User: The target is the XRE-family helix-turn-helix domain of a DNA-binding transcriptional regulator from Prosthecobacter: MENPSQIDPRERAIVLALKAERERQGISAAQLAREIKISRNTIPNLERNEARPTLWVLLKICDGLKINLKELM
The starting antibody Fv is: VH: QVQLVQSGAEVKKPGSSVKVSCKASGYSLSRAIISWVRQAPGQGLEWMGRIIPVLDEINYAQKFQGRVTITADKSTSTAYMELSSLRSEDTAVYYCARGLVAQLLNIRLGYWGQGTTVTVSS VL: QSVLTQPPSASGTPGQRVTISCSGSSSNIGSNYVNWYQQLPGTAPKLLIYDNSNRPRGVPDRFSGSKSGTSASLAISGLQSEDEADYYCAAWDSSLNAGVFGGGIKLTVL

Predicted complex (target, then binder):
Amino acid sequence: MENPSQIDPRERAIVLALKAERERQGISAAQLAREIKISRNTIPNLERNEARPTLWVLLKICDGLKINLKELM
Amino acid sequence: QVQLVQSGAEVKKPGSSVKVSCKASGYSLSRAIISWVRQAPGQGLEWMGRIIPVLDEINYAQKFQGRVTITADKSTSTAYMELSSLRSEDTAVYYCARGLVAQLLNIRLGYWGQGTTVTVSS
Amino acid sequence: QSVLTQPPSASGTPGQRVTISCSGSSSNIGSNYVNWYQQLPGTAPKLLIYDNSNRPRGVPDRFSGSKSGTSASLAISGLQSEDEADYYCAAWDSSLNAGVFGGGIKLTVL
Repeated sequence: MENPSQIDPRERAIVLALKAERERQGISAAQLAREIKISRNTIPNLERNEARPTLWVLLKICDGLKINLKELM
Repeated sequence: QVQLVQSGAEVKKPGSSVKVSCKASGYSLSRAIISWVRQAPGQGLEWMGRIIPVLDEINYAQKFQGRVTITADKSTSTAYMELSSLRSEDTAVYYCARGLVAQLLNIRLGYWGQGTTVTVSS
Repeated sequence: QSVLTQPPSASGTPGQRVTISCSGSSSNIGSNYVNWYQQLPGTAPKLLIYDNSNRPRGVPDRFSGSKSGTSASLAISGLQSEDEADYYCAAWDSSLNAGVFGGGIKLTVL
């Protein structure tokens, strides 16, 4: 993670909350990526803070985890 | 169903500390912001601070900086607020309340604990 | 005093419309959502209006909220005796990095 002024903390909070929910359901990042048809590296990169999420990706992850993004915000 | 259950009432002497617990059920602390708000008898609500467990981030109101410690234990779904160097002015009902993890710029507290009465008397 | 300013009291008669104000600054109400809390005697506060104008489930539609500039308003139409309570506005203050509440307003139903 670089300078905090470059990353809105709400973005990181959402990604980490989604990571925690994925882990609670017992789903690997690779399994989730396959189920929602995104690149196998997308979720690991987000979770390691090596990429920033797009809204589209967040919505896809939420769909795969069967939760609504509004439950986080 | 989301519930926040707080520890019982306490009577304390000046100069001591109190630690109030707030146990969450029905949701994960990884999705939550837990805030602490107090209310002295006959007075208004006073925001004390909050913890964002998934980020390991804490904000304290300036008034309580140095005296308050807010923590969370995700394994037990419990948040804690400890206030030290108690004075009679700290006599109040202490509430925990829950917001959602991405509501960092928002005091939207949809669920409240029942409150914990702390009485500080000599 | 409180960072957010509310009058200390207001009153109305059953059936009236009452408007309760909350005044802040650019660092709180001007930049961030306002939420309103109702507190009945001897109880915990209850979220009444969220994100300026939305009602949680179970809150009657006679309660409404609005925001303009650095001020917010809570309106109660068709006032009823059970509306007698304390009302608080709240917002995040980005310059203080803290939550702030108004001082509260006691609404009396005459």
Where do they meet?

Model: The mostly helical site involves two stretches of the target, P9 to E21 and the end of the chain around L72. VH reaches them through R31 in CDR-H1, V54 and L55 in CDR-H2, and residues 100 to 104 in CDR-H3, numbered sequentially along each chain. All structures and outcomes here are computed predictions, not laboratory measurements.

User: What does the first round, VH A102V, do?

Model: VH A102 lies against target I14 and M73 and shares a backbone hydrogen bond with L72. The mutation ranks worse, so the starting sequence remains the working design. The variant cannot be placed reliably; valine's extra methyl groups may crowd this close backbone approach.

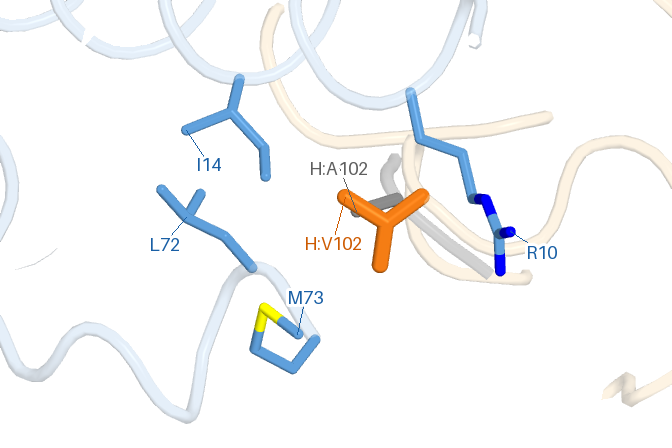
VH A102V near target R10, I14, L72 and M73, with the old side chain gray, the new one orange and target residues blue. Here and below, any dashes link polar atoms that lie close in one sampled model; the text follows the consensus of the predictions, so the two can differ.

User: What about VH S30K?

Model: This CDR-H1 serine only grazes target A17 and A20. With lysine the design ranks worse, and serine stays. The predicted arrangement is uncertain, so contacts offer no explanation.

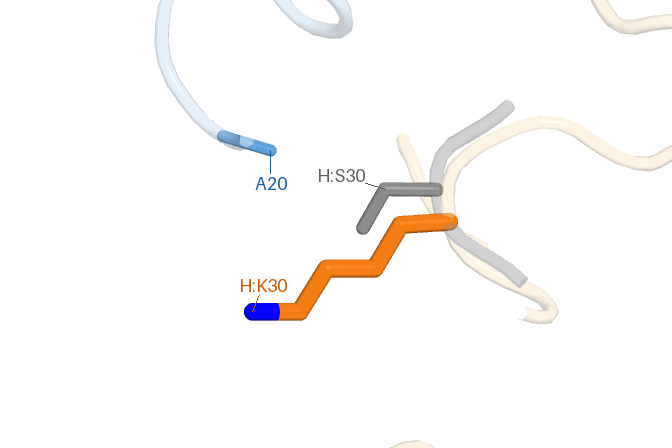
VH S30K beside target A20.

User: And VH L104I?

Model: The leucine rests against target P9 and R10. Isoleucine ranks better and enters the working design. It touches the same two residues, so the gain may come from a subtly closer fit of its differently branched side chain.

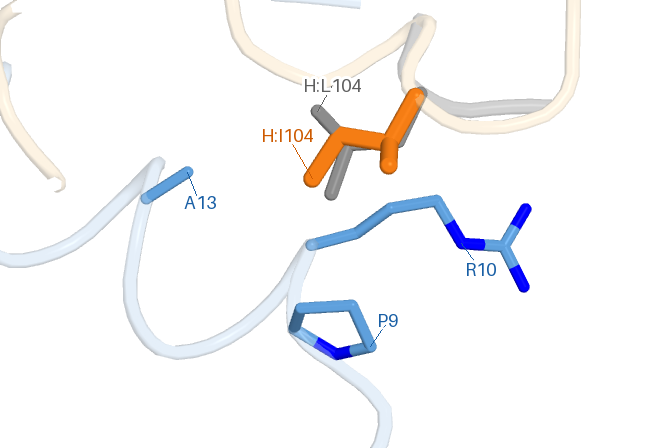
VH L104I with target P9, R10 and A13.

User: How does VH V101L fare?

Model: VH V101 makes a hydrophobic contact with target L72. Leucine ranks far worse and is dropped. No dependable binding geometry emerges, perhaps because the longer side chain lacks room.

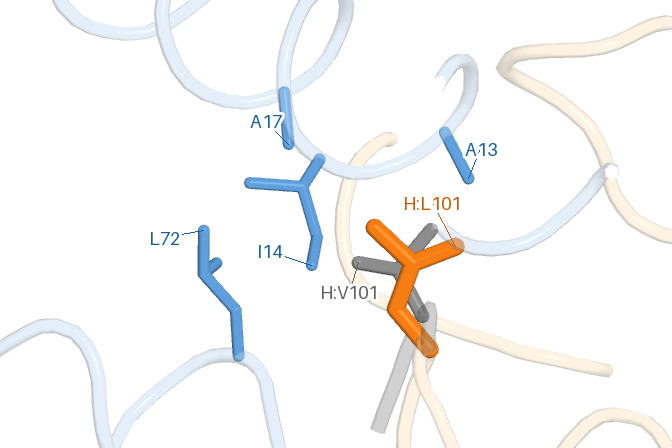
VH V101L among target A13, I14, A17 and L72.

User: What happens with VH S30F?

Model: This replaces the serine that skims target A17 and A20. The ranking is about the same, and the working design keeps serine. Phenylalanine leans on target A20, and VH Q103 regains a hydrogen bond to the target M73 backbone seen in the starting design. Added contacts need not bring a net benefit.

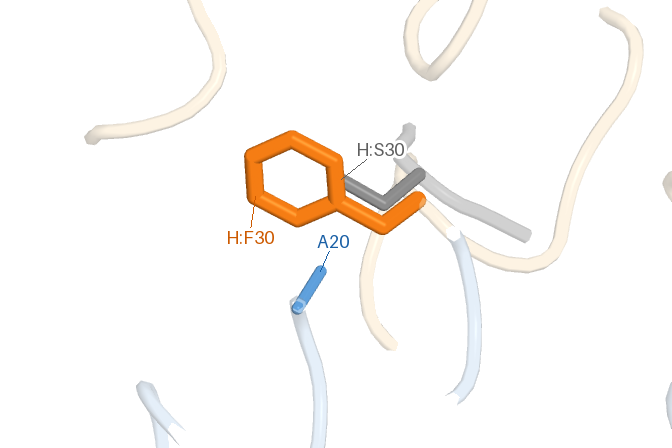
VH S30F next to target A20.

User: And VH L55V, in CDR-H2?

Model: VH L55 sits against target R12 and A13. Shortened to valine, it ranks far worse, so leucine stays. The complex is no longer modelled with confidence, possibly because valine cannot reach that helix surface.

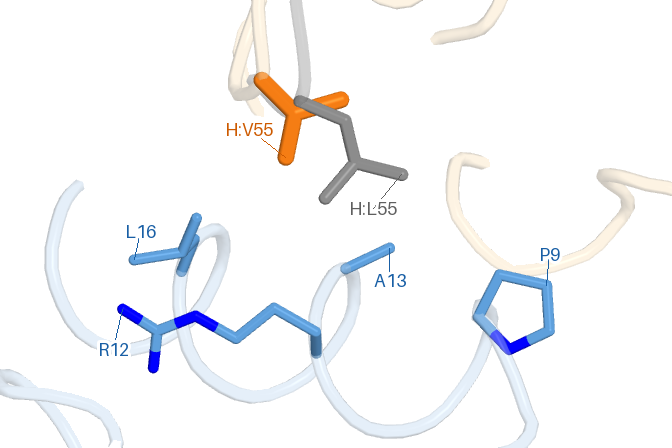
VH L55V with target P9, R12, A13 and L16.

User: What does VH V101I give?

Model: Here the valine touching target L72 grows by one carbon. The variant ranks far worse and is set aside. Its placement is unclear, but together with the leucine result it suggests a tight size limit.

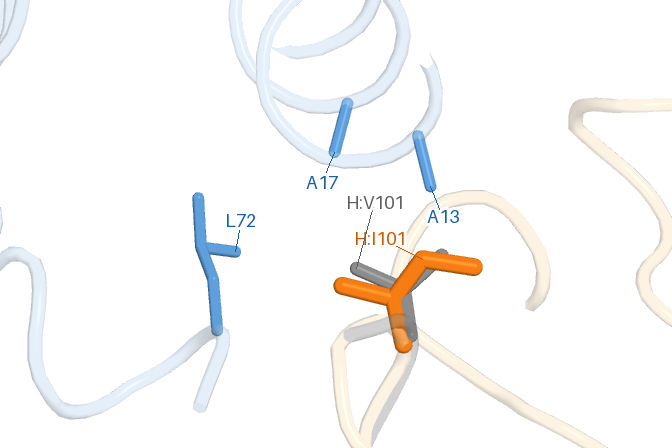
VH V101I near target A13, A17 and L72.

User: How about VH L100H?

Model: VH L100 lies along target E71, L72 and M73. Histidine ranks far worse and is not kept. There is no trustworthy structure to interpret, though a short polar ring may cover this stretch poorly.

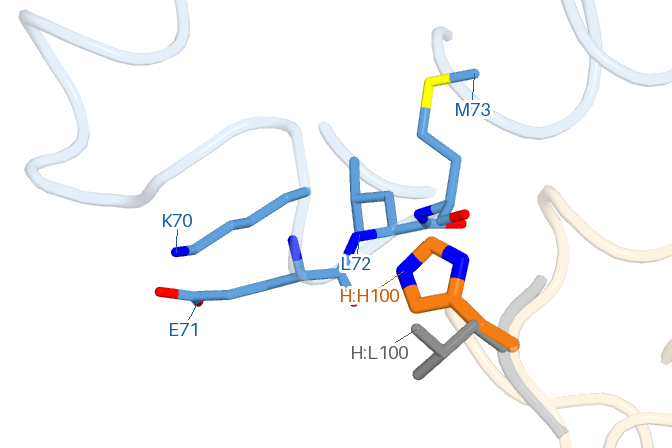
VH L100H laid onto the earlier design's pose, with target K70, E71, L72 and M73.

User: And VH L55D?

Model: This round replaces the leucine contacting target R12 and A13. The result ranks far worse, leaving the working design unchanged. No reliable arrangement is predicted, although aspartate could in principle pair with arginine. Both mutations here point to a need for leucine's nonpolar reach.

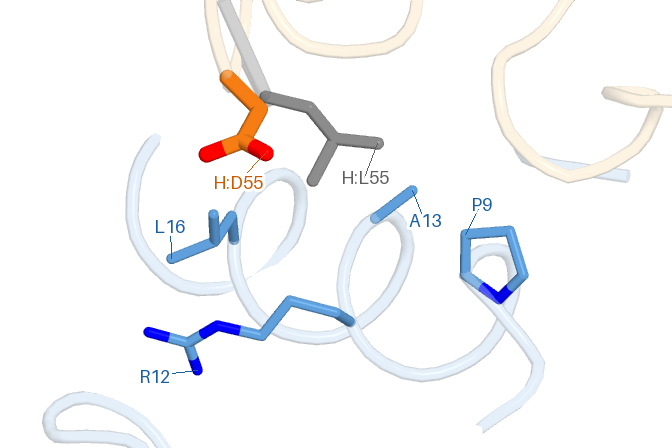
VH L55D overlaid on the earlier design's pose, with target P9, R12, A13 and L16.

User: What comes of VH L100W?

Model: The leucine spanning target E71, L72 and M73 becomes a large aromatic residue. That ranks worse and is not carried forward. Tryptophan keeps L72 and M73 but loses E71, while VH Q103 and R108 gain hydrogen bonds to the target M73 backbone. These apparently do not compensate for a poorer fit of the ring.

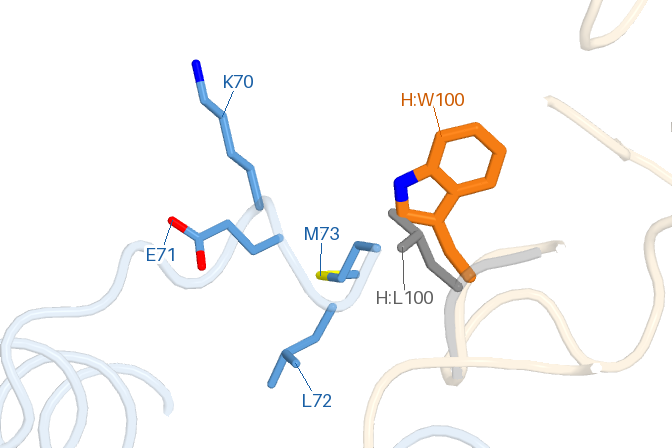
VH L100W beside target K70, E71, L72 and M73.

User: What about VH A102W?

Model: In the working design, this alanine nestles among target R10, I14 and M73, with its backbone bonded to that of L72. Tryptophan ranks far worse, so alanine remains. The variant has no well-defined placement, and a larger loss than with valine fits a space suited to a small side chain.

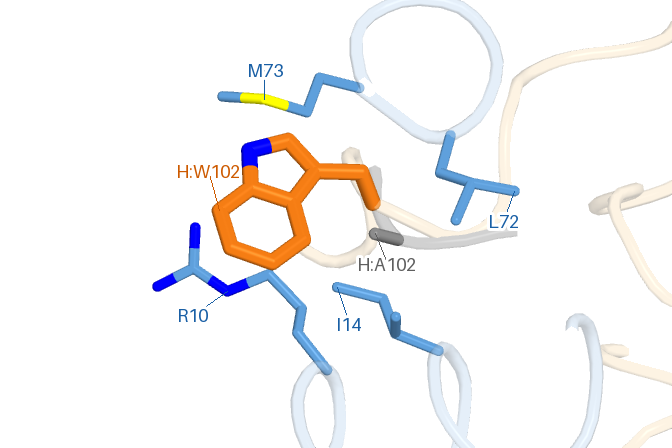
VH A102W among target R10, I14, L72 and M73.

User: And VH L100K?

Model: Again the mutation removes the leucine lying along target E71, L72 and M73. Lysine ranks better, making the working design VH L100K/L104I. It retains all those contacts and adds a hydrogen bond to the target K70 backbone. Its flexible carbon chain probably stands in for leucine as neither ring could, while its amino group reaches a backbone oxygen.

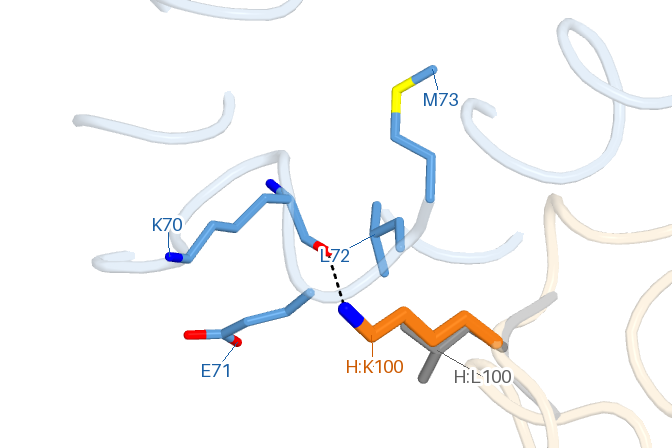
VH L100K with target K70, E71, L72 and M73.

User: How does VH L105Y do?

Model: This CDR-H3 leucine has no consistent contact with the target. The tyrosine variant ranks better, and the mutation joins the working design. The new side chain meets target R10, plausibly because a broad aromatic face suits the long arginine side chain.

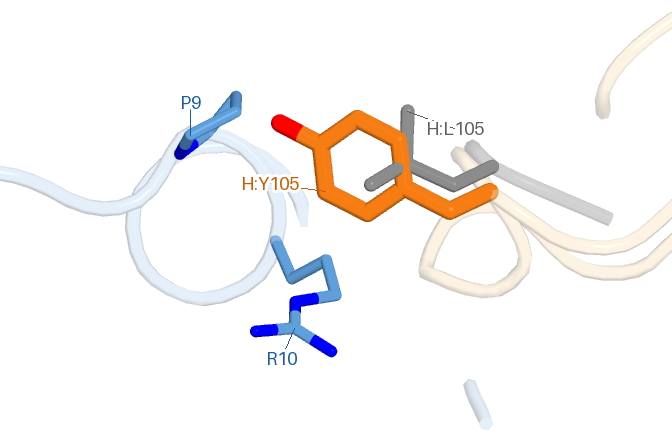
VH L105Y near target P9 and R10.

User: What happens with VH R31L?

Model: VH R31 forms salt bridges with target E21 and E71 and touches I67 and L72. Leucine leaves the ranking essentially level, and arginine is retained. The salt bridges disappear, but leucine contacts target A17, I67 and L72, so nonpolar packing may offset the lost charge pairs.

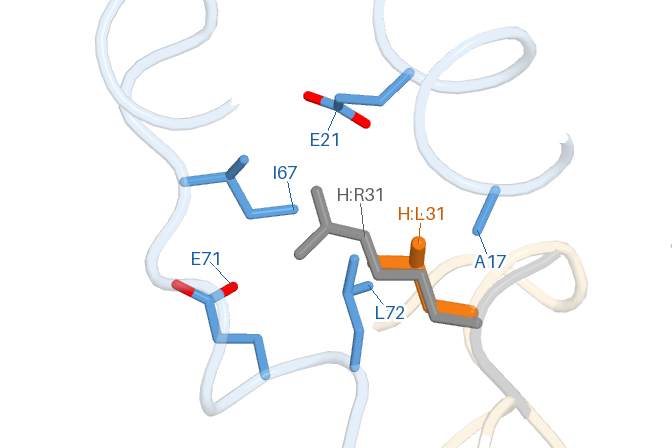
VH R31L with target A17, E21, I67, E71 and L72.

User: And VH I104F?

Model: The isoleucine sits against target P9 and R10. Phenylalanine ranks far worse, so isoleucine stays. The ring keeps both partners and adds target A13, so the contacts alone do not explain the drop. Its bulk may strain the loop's fit.

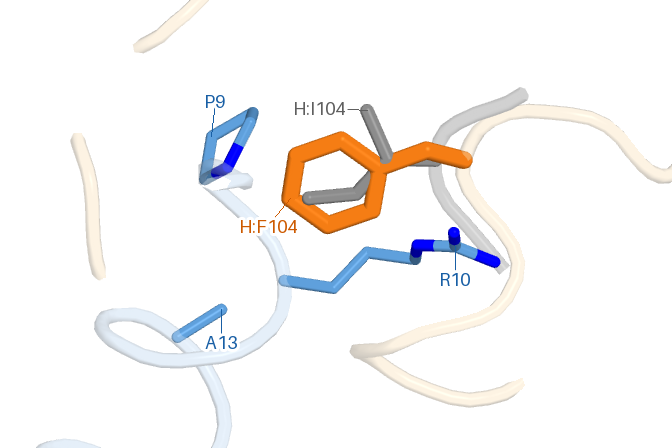
VH I104F beside target P9, R10 and A13.

User: Which design is best overall?

Model: VH L100K/L104I/L105Y, with VL unchanged, ranks far better than the start and has a confidently predicted interface. Its sequence is: VH: QVQLVQSGAEVKKPGSSVKVSCKASGYSLSRAIISWVRQAPGQGLEWMGRIIPVLDEINYAQKFQGRVTITADKSTSTAYMELSSLRSEDTAVYYCARGKVAQIYNIRLGYWGQGTTVTVSS VL: QSVLTQPPSASGTPGQRVTISCSGSSSNIGSNYVNWYQQLPGTAPKLLIYDNSNRPRGVPDRFSGSKSGTSASLAISGLQSEDEADYYCAAWDSSLNAGVFGGGIKLTVL

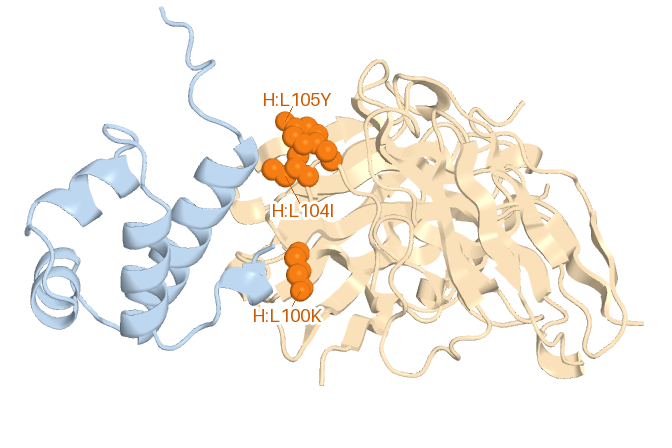
The whole final complex, with the target pale blue, the binder pale orange and side chains that differ from the start as orange spheres.

User: What does this target want from a binder?

Model: The predictions favor a closely fitted CDR-H3 joining the two stretches of the site. At VH 100 they prefer lysine, which lies along target E71 to M73 and bonds to the K70 backbone. The middle of the loop does best small, with VH V101 against target A13 and L72, and VH A102 against I14 and M73 while bonding to the L72 backbone. Isoleucine at VH 104 suits target P9 and R10, and tyrosine at VH 105 adds cover for R10.

Outside that loop, they favor leucine at VH 55 against target R12 and A13, with VH V54 alongside and VH Y27 bonding to the target E71 backbone. VH 31 accepts arginine or leucine, and VH 30 serine or phenylalanine.

For predicted binding, the VH changes to avoid are larger side chains at 101 and 102, histidine or tryptophan at 100, phenylalanine at 104, shorter or acidic residues at 55, and lysine at 30.